A glutamate stands on one helix of the target, where the starting nanobody meets it with a salt bridge, a hydrogen bond and an aromatic ring. The target is an ANTAR domain-containing protein from Micromonosporaceae, possibly just one domain of it. All structures here are modelled, and every verdict on binding is a prediction drawn from them.

Target sequence: MQTALRSRVLIEQAKGVLAERLKLDMAEAFTLLRGDARNHNRRLSDLAQAIVDGTEQIPPATVANPPR

Starting nanobody: QVQLQESGGGLVAAGGSLRLSCAASGNITFIYDMGWYRQAPGKERELVASIRSNGRTKYADSVKGRFTISRDNAKNTVYLAMASLKPEDTAVYYCAAEIITLRSGRGVPLTRTRYWGQGTQVTVSS

Predicted starting complex, target first:
Amino acid sequence: MQTALRSRVLIEQAKGVLAERLKLDMAEAFTLLRGDARNHNRRLSDLAQAIVDGTEQIPPATVANPPR
Amino acid sequence: QVQLQESGGGLVAAGGSLRLSCAASGNITFIYDMGWYRQAPGKERELVASIRSNGRTKYADSVKGRFTISRDNAKNTVYLAMASLKPEDTAVYYCAAEIITLRSGRGVPLTRTRYWGQGTQVTVSS
């Protein structure tokens, strides 16, 4: 019970960090978090902890010109 | 690596309709928005329409009321329904997607990158 509650708190905190930094709504932030965890076969709570602890600046979007 | 594949372009008479499709594939974490840009010969590329993951849309004034953008998030696909086409709509239409990737592990920073398709020609004849 305590471990599951701590995991949910971490996930909500990570969603908040992503939403604020990337200007996402909370549903979008959760989709991003789950997508990354799935793509890297990571526990969602471990990824959330890394985001909360290792918060970093969001780099500017990079626009590549199409090939001619 | 992410690839965008457009389809649905071609030659159509003025007043006609076309439906463009663009599917994103590859290592995709989260597509923030998808949309369509166009470039006619001798002109700069311009936004035609975009749609955000939450459904919010934007349209260029020149296409408003004639074009409709839609998105299937499950298929990572965006569509542009083009109606009442005019010769001035003739251009190469490019799909674009802005993708957010968390580079998890070892503190690799978040990235936010715009990807482009190869383009599909739309030609509207008089």

Numbering is sequential along each chain and follows no antibody scheme. Each candidate is built on, and compared with, the best design so far, called the reference. Replacements are always in the binder.

## Candidate 1: position 29

Changing threonine 29 to serine in CDR1 is predicted to make the binder stickier toward the target. Thr29 lies against the target's helical Gly35 and Asp36 and hydrogen-bonds to Asn39. Serine keeps that bond and adds one to Asp36, perhaps because its hydroxyl turns more freely without the neighbouring methyl. This becomes the reference.

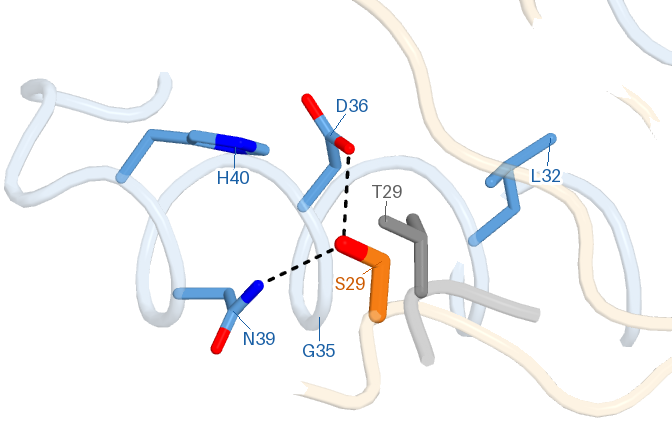
Threonine 29 to serine near the target's Gly35, Asp36 and Asn39, with the old side chain gray, the new one orange and target residues blue. Here and below, any dashes link polar atoms that lie close in one sampled model; only those that persist from model to model count as bonds in the text.

## Candidate 2: position 113

For threonine 113 to tyrosine in CDR3, computed target engagement is reduced. Threonine has no steady partner, whereas tyrosine reaches the target's Ala64. However, the pose shifts and binder Leu110 leaves the target's Leu22, which may outweigh the gain. The reference stays.

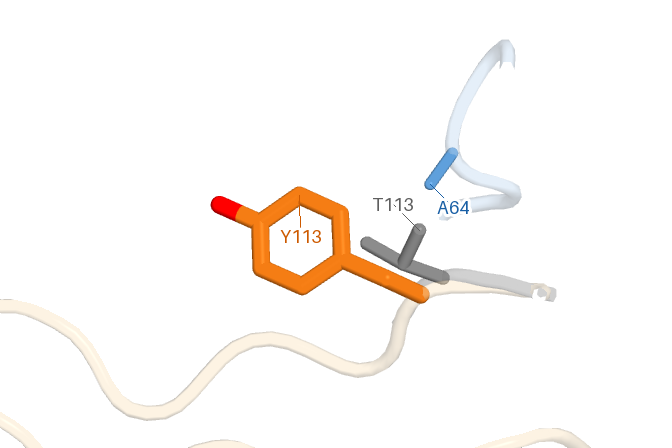
Threonine 113 to tyrosine beside the target's Ala64, with the old binder laid onto the new pose.

## Candidate 3: positions 30 and 112

With phenylalanine 30 to leucine in CDR1 and arginine 112 to proline in CDR3, binding is expected to weaken. Leucine covers the same target residues as the ring: Leu24, Glu28, Thr31 and Leu32. Arg112 only grazes the target's Leu22 and Ala61, and proline only grazes Thr62. Binder Asn27 loses its hydrogen bond to Asn39. The contacts single out neither replacement, and both are dropped.

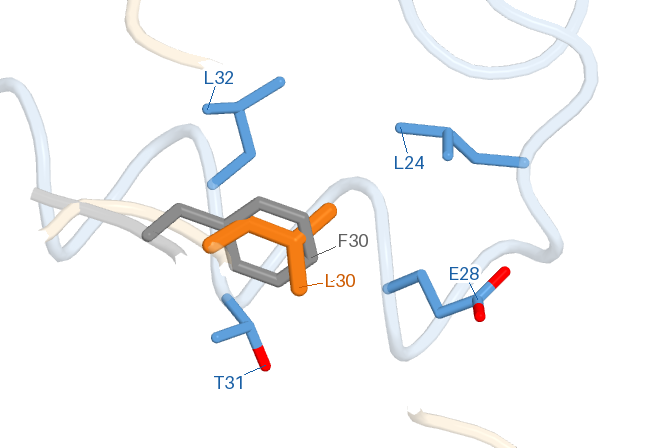
Phenylalanine 30 to leucine among the target's Leu24, Glu28, Thr31 and Leu32.

## Candidate 4: position 110

Changing leucine 110 to glycine in CDR3 makes the modelled binder stickier. Leucine rests on the target's Leu22 and Pro59; glycine gives that up and forms a backbone-to-backbone hydrogen bond with Gln57. Binder Arg112 now engages Ala61, and Glu98 reaches Val63. Removing the side chain plausibly lets CDR3 settle closer to the target's C-terminal loop. Gly110 joins Ser29 in the reference.

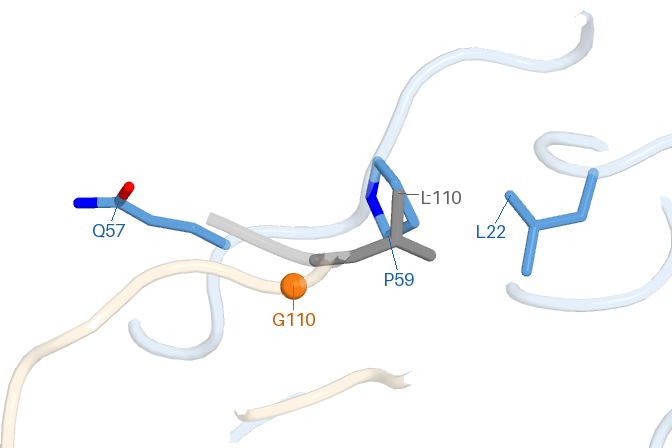
Leucine 110 to glycine near the target's Leu22, Gln57 and Pro59.

## Candidate 5: position 112

The predicted effect of arginine 112 to isoleucine is poorer engagement. Arginine hydrogen-bonds to the target backbone at Leu22 and Ala61, tying a helix to the loop. Isoleucine sits against Pro59 and Ala61 but has no side-chain donors, a likely reason for the decline. Binder Glu98 and Pro109 also lose contact. Arginine is kept.

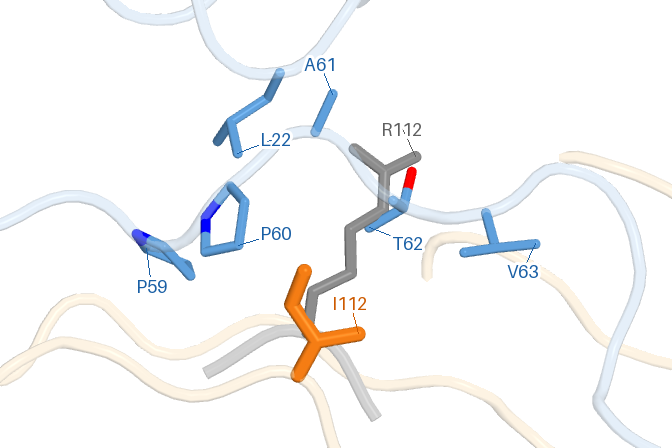
Arginine 112 to isoleucine near the target's Leu22, Pro59, Ala61 and Thr62.

## Candidate 6: position 30

With phenylalanine 30 to tyrosine applied, predicted binding falls. The ring keeps the target's Thr31 and Leu32 but leaves Leu24 and Glu28, and binder Ser53 no longer presses against Glu28. The added hydroxyl gains no hydrogen bond and may unseat the ring from this largely nonpolar patch. Phenylalanine stays.

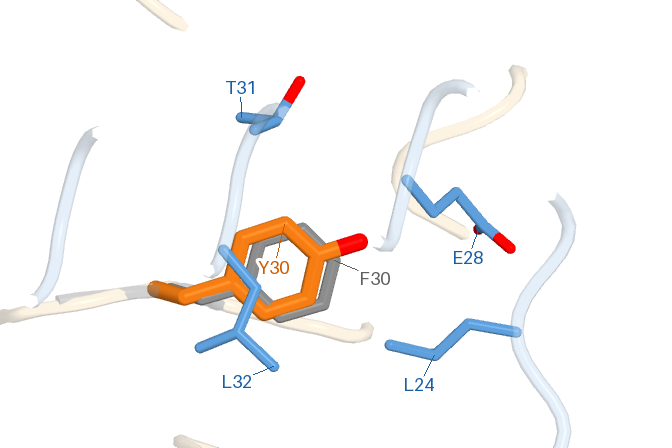
Phenylalanine 30 to tyrosine among the target's Leu24, Glu28, Thr31 and Leu32.

## Candidate 7: position 29

Changing serine 29 to leucine leaves the binder less sticky in the prediction. Leucine spreads over the target's Leu32, Gly35 and Asp36, but cannot make serine's hydrogen bond to Asp36. The binder backbone at Leu102 and Arg103 also loses bonds to Asp36 and His40, suggesting that bulk here disturbs CDR3. The reference is unchanged.

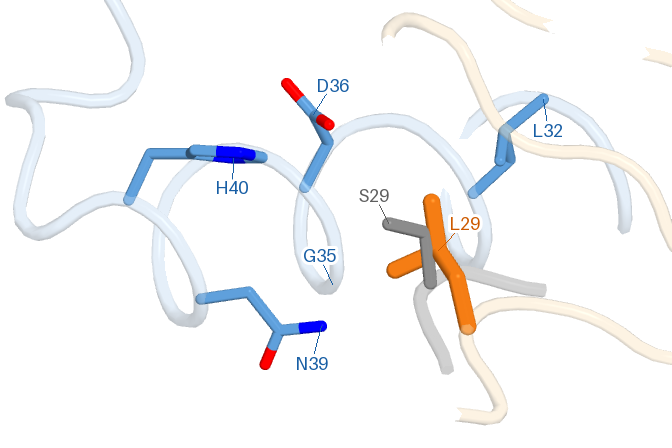
Serine 29 to leucine near the target's Leu32, Gly35 and Asp36.

## Candidate 8: positions 29 and 103

For serine 29 to arginine with arginine 103 to serine in CDR3, modelled engagement is lower. Arg29 trades serine's hydrogen bond for a salt bridge to the target's Asp36 and bonds to His40. Ser103 removes a positive charge near the target's Arg42, and its backbone bond moves from His40 to Glu56. Binder Pro109 leaves Gln57. These mostly attractive changes do not explain the result, and neither replacement is kept.

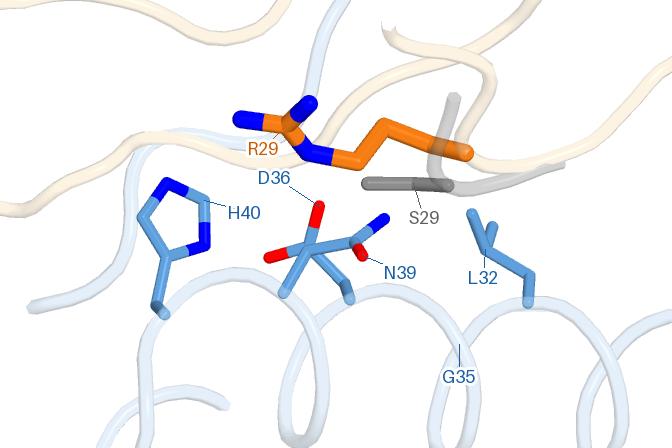
Serine 29 to arginine near the target's Asp36, Asn39 and His40.

## Candidate 9: positions 53 and 102

With serine 53 to lysine in CDR2 and leucine 102 to isoleucine in CDR3, binding is expected to be far weaker. In the reference, Ser53 hydrogen-bonds to the target's Glu28, while Leu102 nestles among Leu18, Leu32, Asp36 and Leu47. The candidate cannot be placed reliably, so its contacts are unknown. Either lysine's length or isoleucine's branching could spoil the fit. Both are discarded.

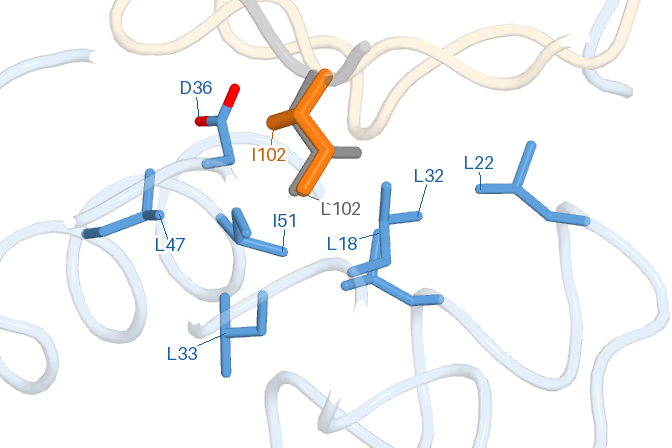
Leucine 102 to isoleucine, drawn with the target's Leu18, Leu32, Asp36 and Leu47.

## Candidate 10: positions 27 and 109

Changing asparagine 27 to threonine in CDR1 and proline 109 to tyrosine in CDR3 leaves predicted stickiness about the same. Threonine sits against the target's Asn39, which asparagine only brushes, while tyrosine loses proline's contact with Gln57 and finds no steady substitute. The pose shifts: binder Val108 reaches Ile51, but Ser29 leaves Asp36. Gains and losses seem to cancel, and the reference stays.

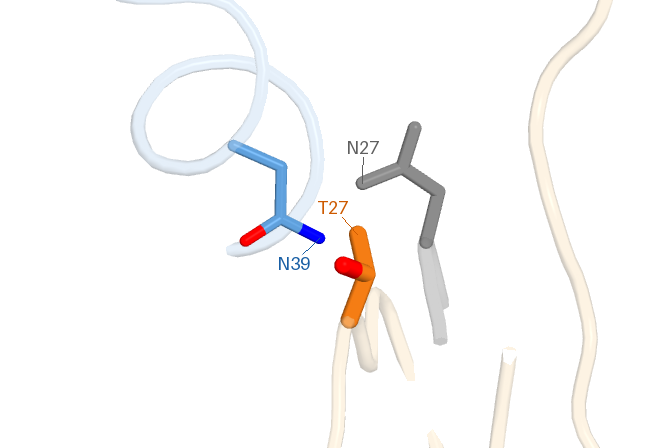
Asparagine 27 to threonine beside the target's Asn39.

## Candidate 11: positions 104 and 113

For serine 104 to glycine with threonine 113 to tyrosine, both in CDR3, computed engagement improves. Ser104 only skims the target's His40, whereas the Gly104 backbone bonds to Arg42 and Glu56, and binder Gly105 also reaches Glu56. Thr113 merely brushes the target's Val63; tyrosine lies along Ala64, Asn65, Pro66 and Pro67, and its binder neighbours Arg112 and Arg114 pair with the Ala64 backbone.

Glycine's flexibility may ease the turn, and prolines offer good surfaces for an aromatic ring. Yet Tyr113 lowers predicted binding in candidate 2, where both glycines are absent, so its value may depend on context. Neither replacement earns the credit alone, and both enter the reference.

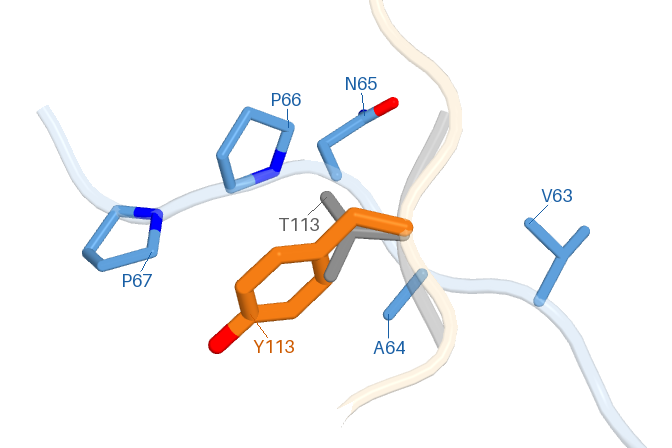
Threonine 113 to tyrosine alongside the target's Val63 through Pro67.

## Candidate 12: positions 29 and 53

With serine 29 to threonine and serine 53 to lysine applied, predicted binding drops sharply. Threonine still touches the target's Asp36 but loses the hydrogen bonds to it and Asn39. Lysine gives up serine's bond to Glu28 and lies on Thr31, forming no salt bridge. Lys53 also appears in candidate 9, which makes it suspect, though it is never tested alone. Both serines stay.

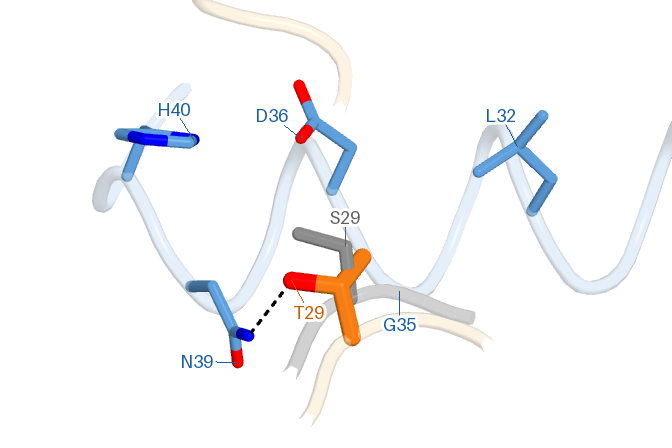
Serine 29 to threonine near the target's Asp36 and Asn39.

## Candidate 13: positions 30 and 32

Changing phenylalanine 30 to tryptophan and tyrosine 32 to phenylalanine, both in CDR1, makes the modelled binder less sticky. Tryptophan adds the target's Leu24 to the existing Glu28, Thr31 and Leu32 contacts, and Phe32 touches Leu24 as tyrosine does. Binder Asn27 and Ser29 lose their bonds to Asn39, and Gly105 its bond to Glu56. The larger ring may displace CDR1, though the replacements cannot be separated. Neither is kept.

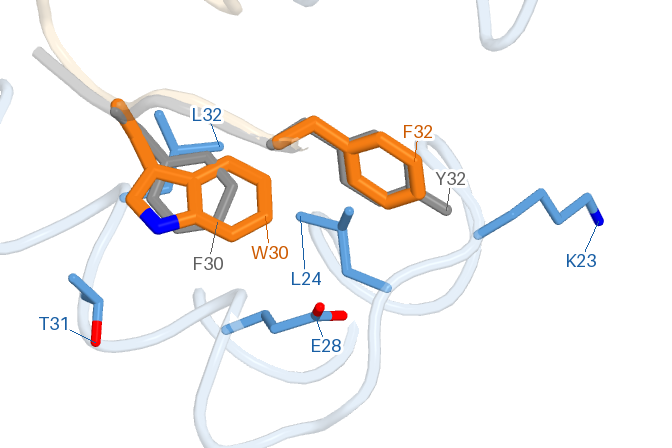
Phenylalanine 30 to tryptophan and tyrosine 32 to phenylalanine near the target's Leu24, Glu28, Thr31 and Leu32.

## Candidate 14: positions 30 and 102

For phenylalanine 30 to tyrosine with leucine 102 to serine, predicted engagement is greatly reduced. Tyr30 keeps the ring's contacts. Ser102 hydrogen-bonds to the target's Asp36 but vacates Leu18 and Leu32. The pose shifts, and CDR1 loses its bonds to Asn39. Tyr30 alone costs less in candidate 6, on an earlier reference, so uncovering those leucines probably adds to the loss. The reference stands.

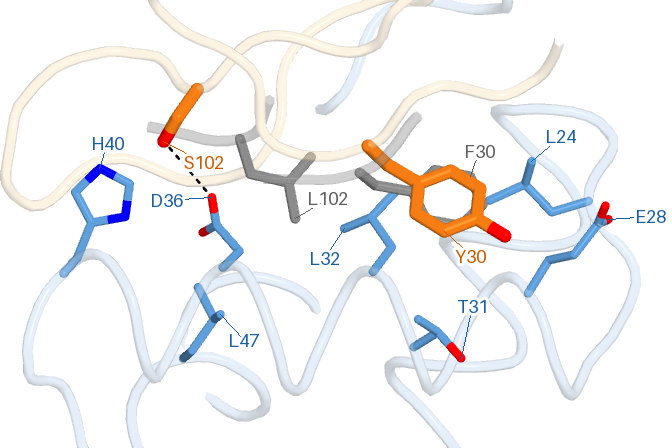
Leucine 102 to serine and phenylalanine 30 to tyrosine near the target's Glu28, Thr31, Leu32 and Asp36.

## Candidate 15: position 109

With proline 109 to arginine applied, binding is expected to decline. Contact moves from the target's Gln57 to Pro59, while binder Gly110 and Arg112 lose their bonds to the Gln57 and Ala61 backbones. Proline may help shape this stretch, although candidate 10 suggests it is not indispensable. It stays.

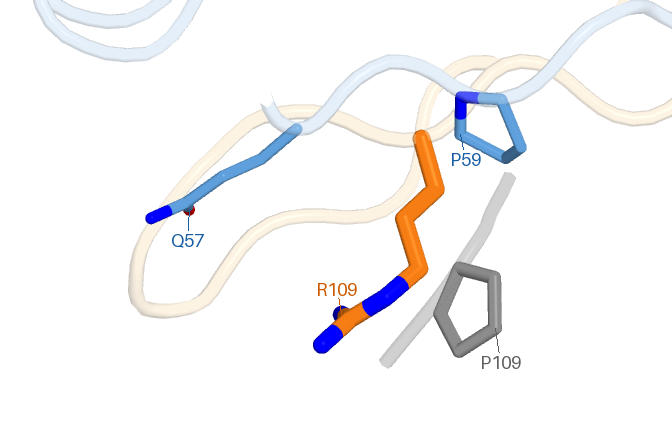
Proline 109 to arginine near the target's Gln57 and Pro59, with the old binder laid onto the new pose.

## Candidate 16: positions 100 and 104

Changing isoleucine 100 to glutamate and glycine 104 to alanine, both in CDR3, is predicted to make the binder much less sticky. Isoleucine covers the target's Leu24 and Leu32; glutamate puts a charge against Leu22 and Leu32. Alanine loses glycine's bonds to Arg42 and Glu56, and binder Gly105, Gly110 and Arg112 also lose hydrogen bonds. A charge among leucines and a stiffer turn could each contribute. Both are dropped.

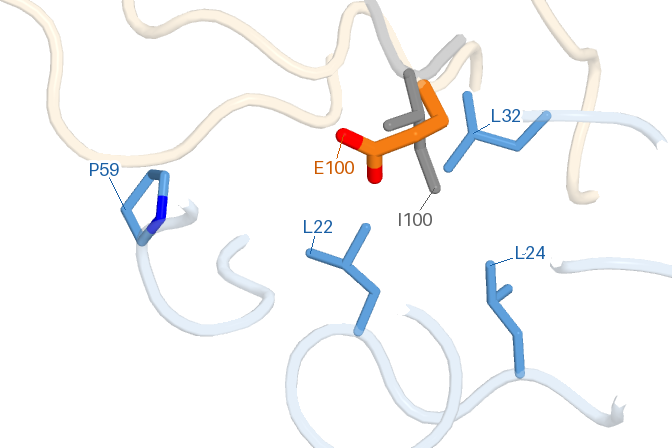
Isoleucine 100 to glutamate near the target's Leu22, Leu24 and Leu32.

## The resulting design

Candidate 11 is the best overall, carrying Ser29, Gly104, Gly110 and Tyr113. Its modelled interface is confident, and it is predicted to bind far better than the start.

Final nanobody: QVQLQESGGGLVAAGGSLRLSCAASGNISFIYDMGWYRQAPGKERELVASIRSNGRTKYADSVKGRFTISRDNAKNTVYLAMASLKPEDTAVYYCAAEIITLRGGRGVPGTRYRYWGQGTQVTVSS

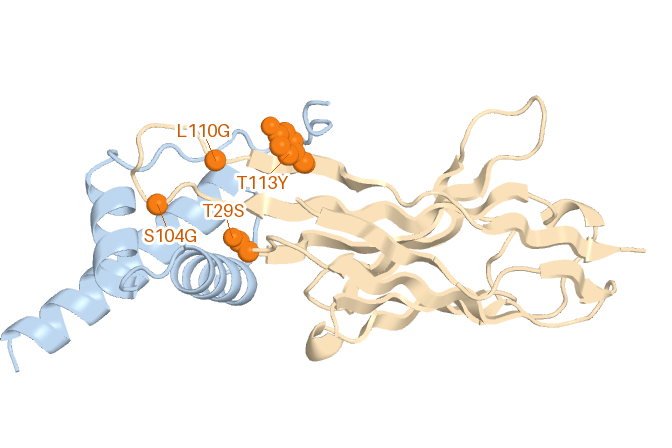
The whole final complex, with the target pale blue, the binder pale orange and side chains that differ from the start as orange spheres.

## What this target wants

On the target's helical face, the predictions favor nonpolar side chains over Leu18, Leu24 and Leu32, supplied by binder Phe30, Ile100 and Leu102. At the rim they favor small hydroxyls: Ser29 for the target's Asp36 and Asn39, and Ser53 for Glu28, which binder Arg52 also holds by a salt bridge.

Along the target's C-terminal loop, they favor backbone hydrogen bonding, with binder glycines at 104 and 110 and Arg112 linking the target's Leu22 and Ala61. In that setting, binder Tyr113 lies against the target's Pro66 and Pro67.

They disfavor leucine at binder position 29, tyrosine at 30, arginine at 109 and isoleucine at 112. Lysine at 53, glutamate at 100 and serine at 102 also look best avoided, though that evidence comes only from paired replacements.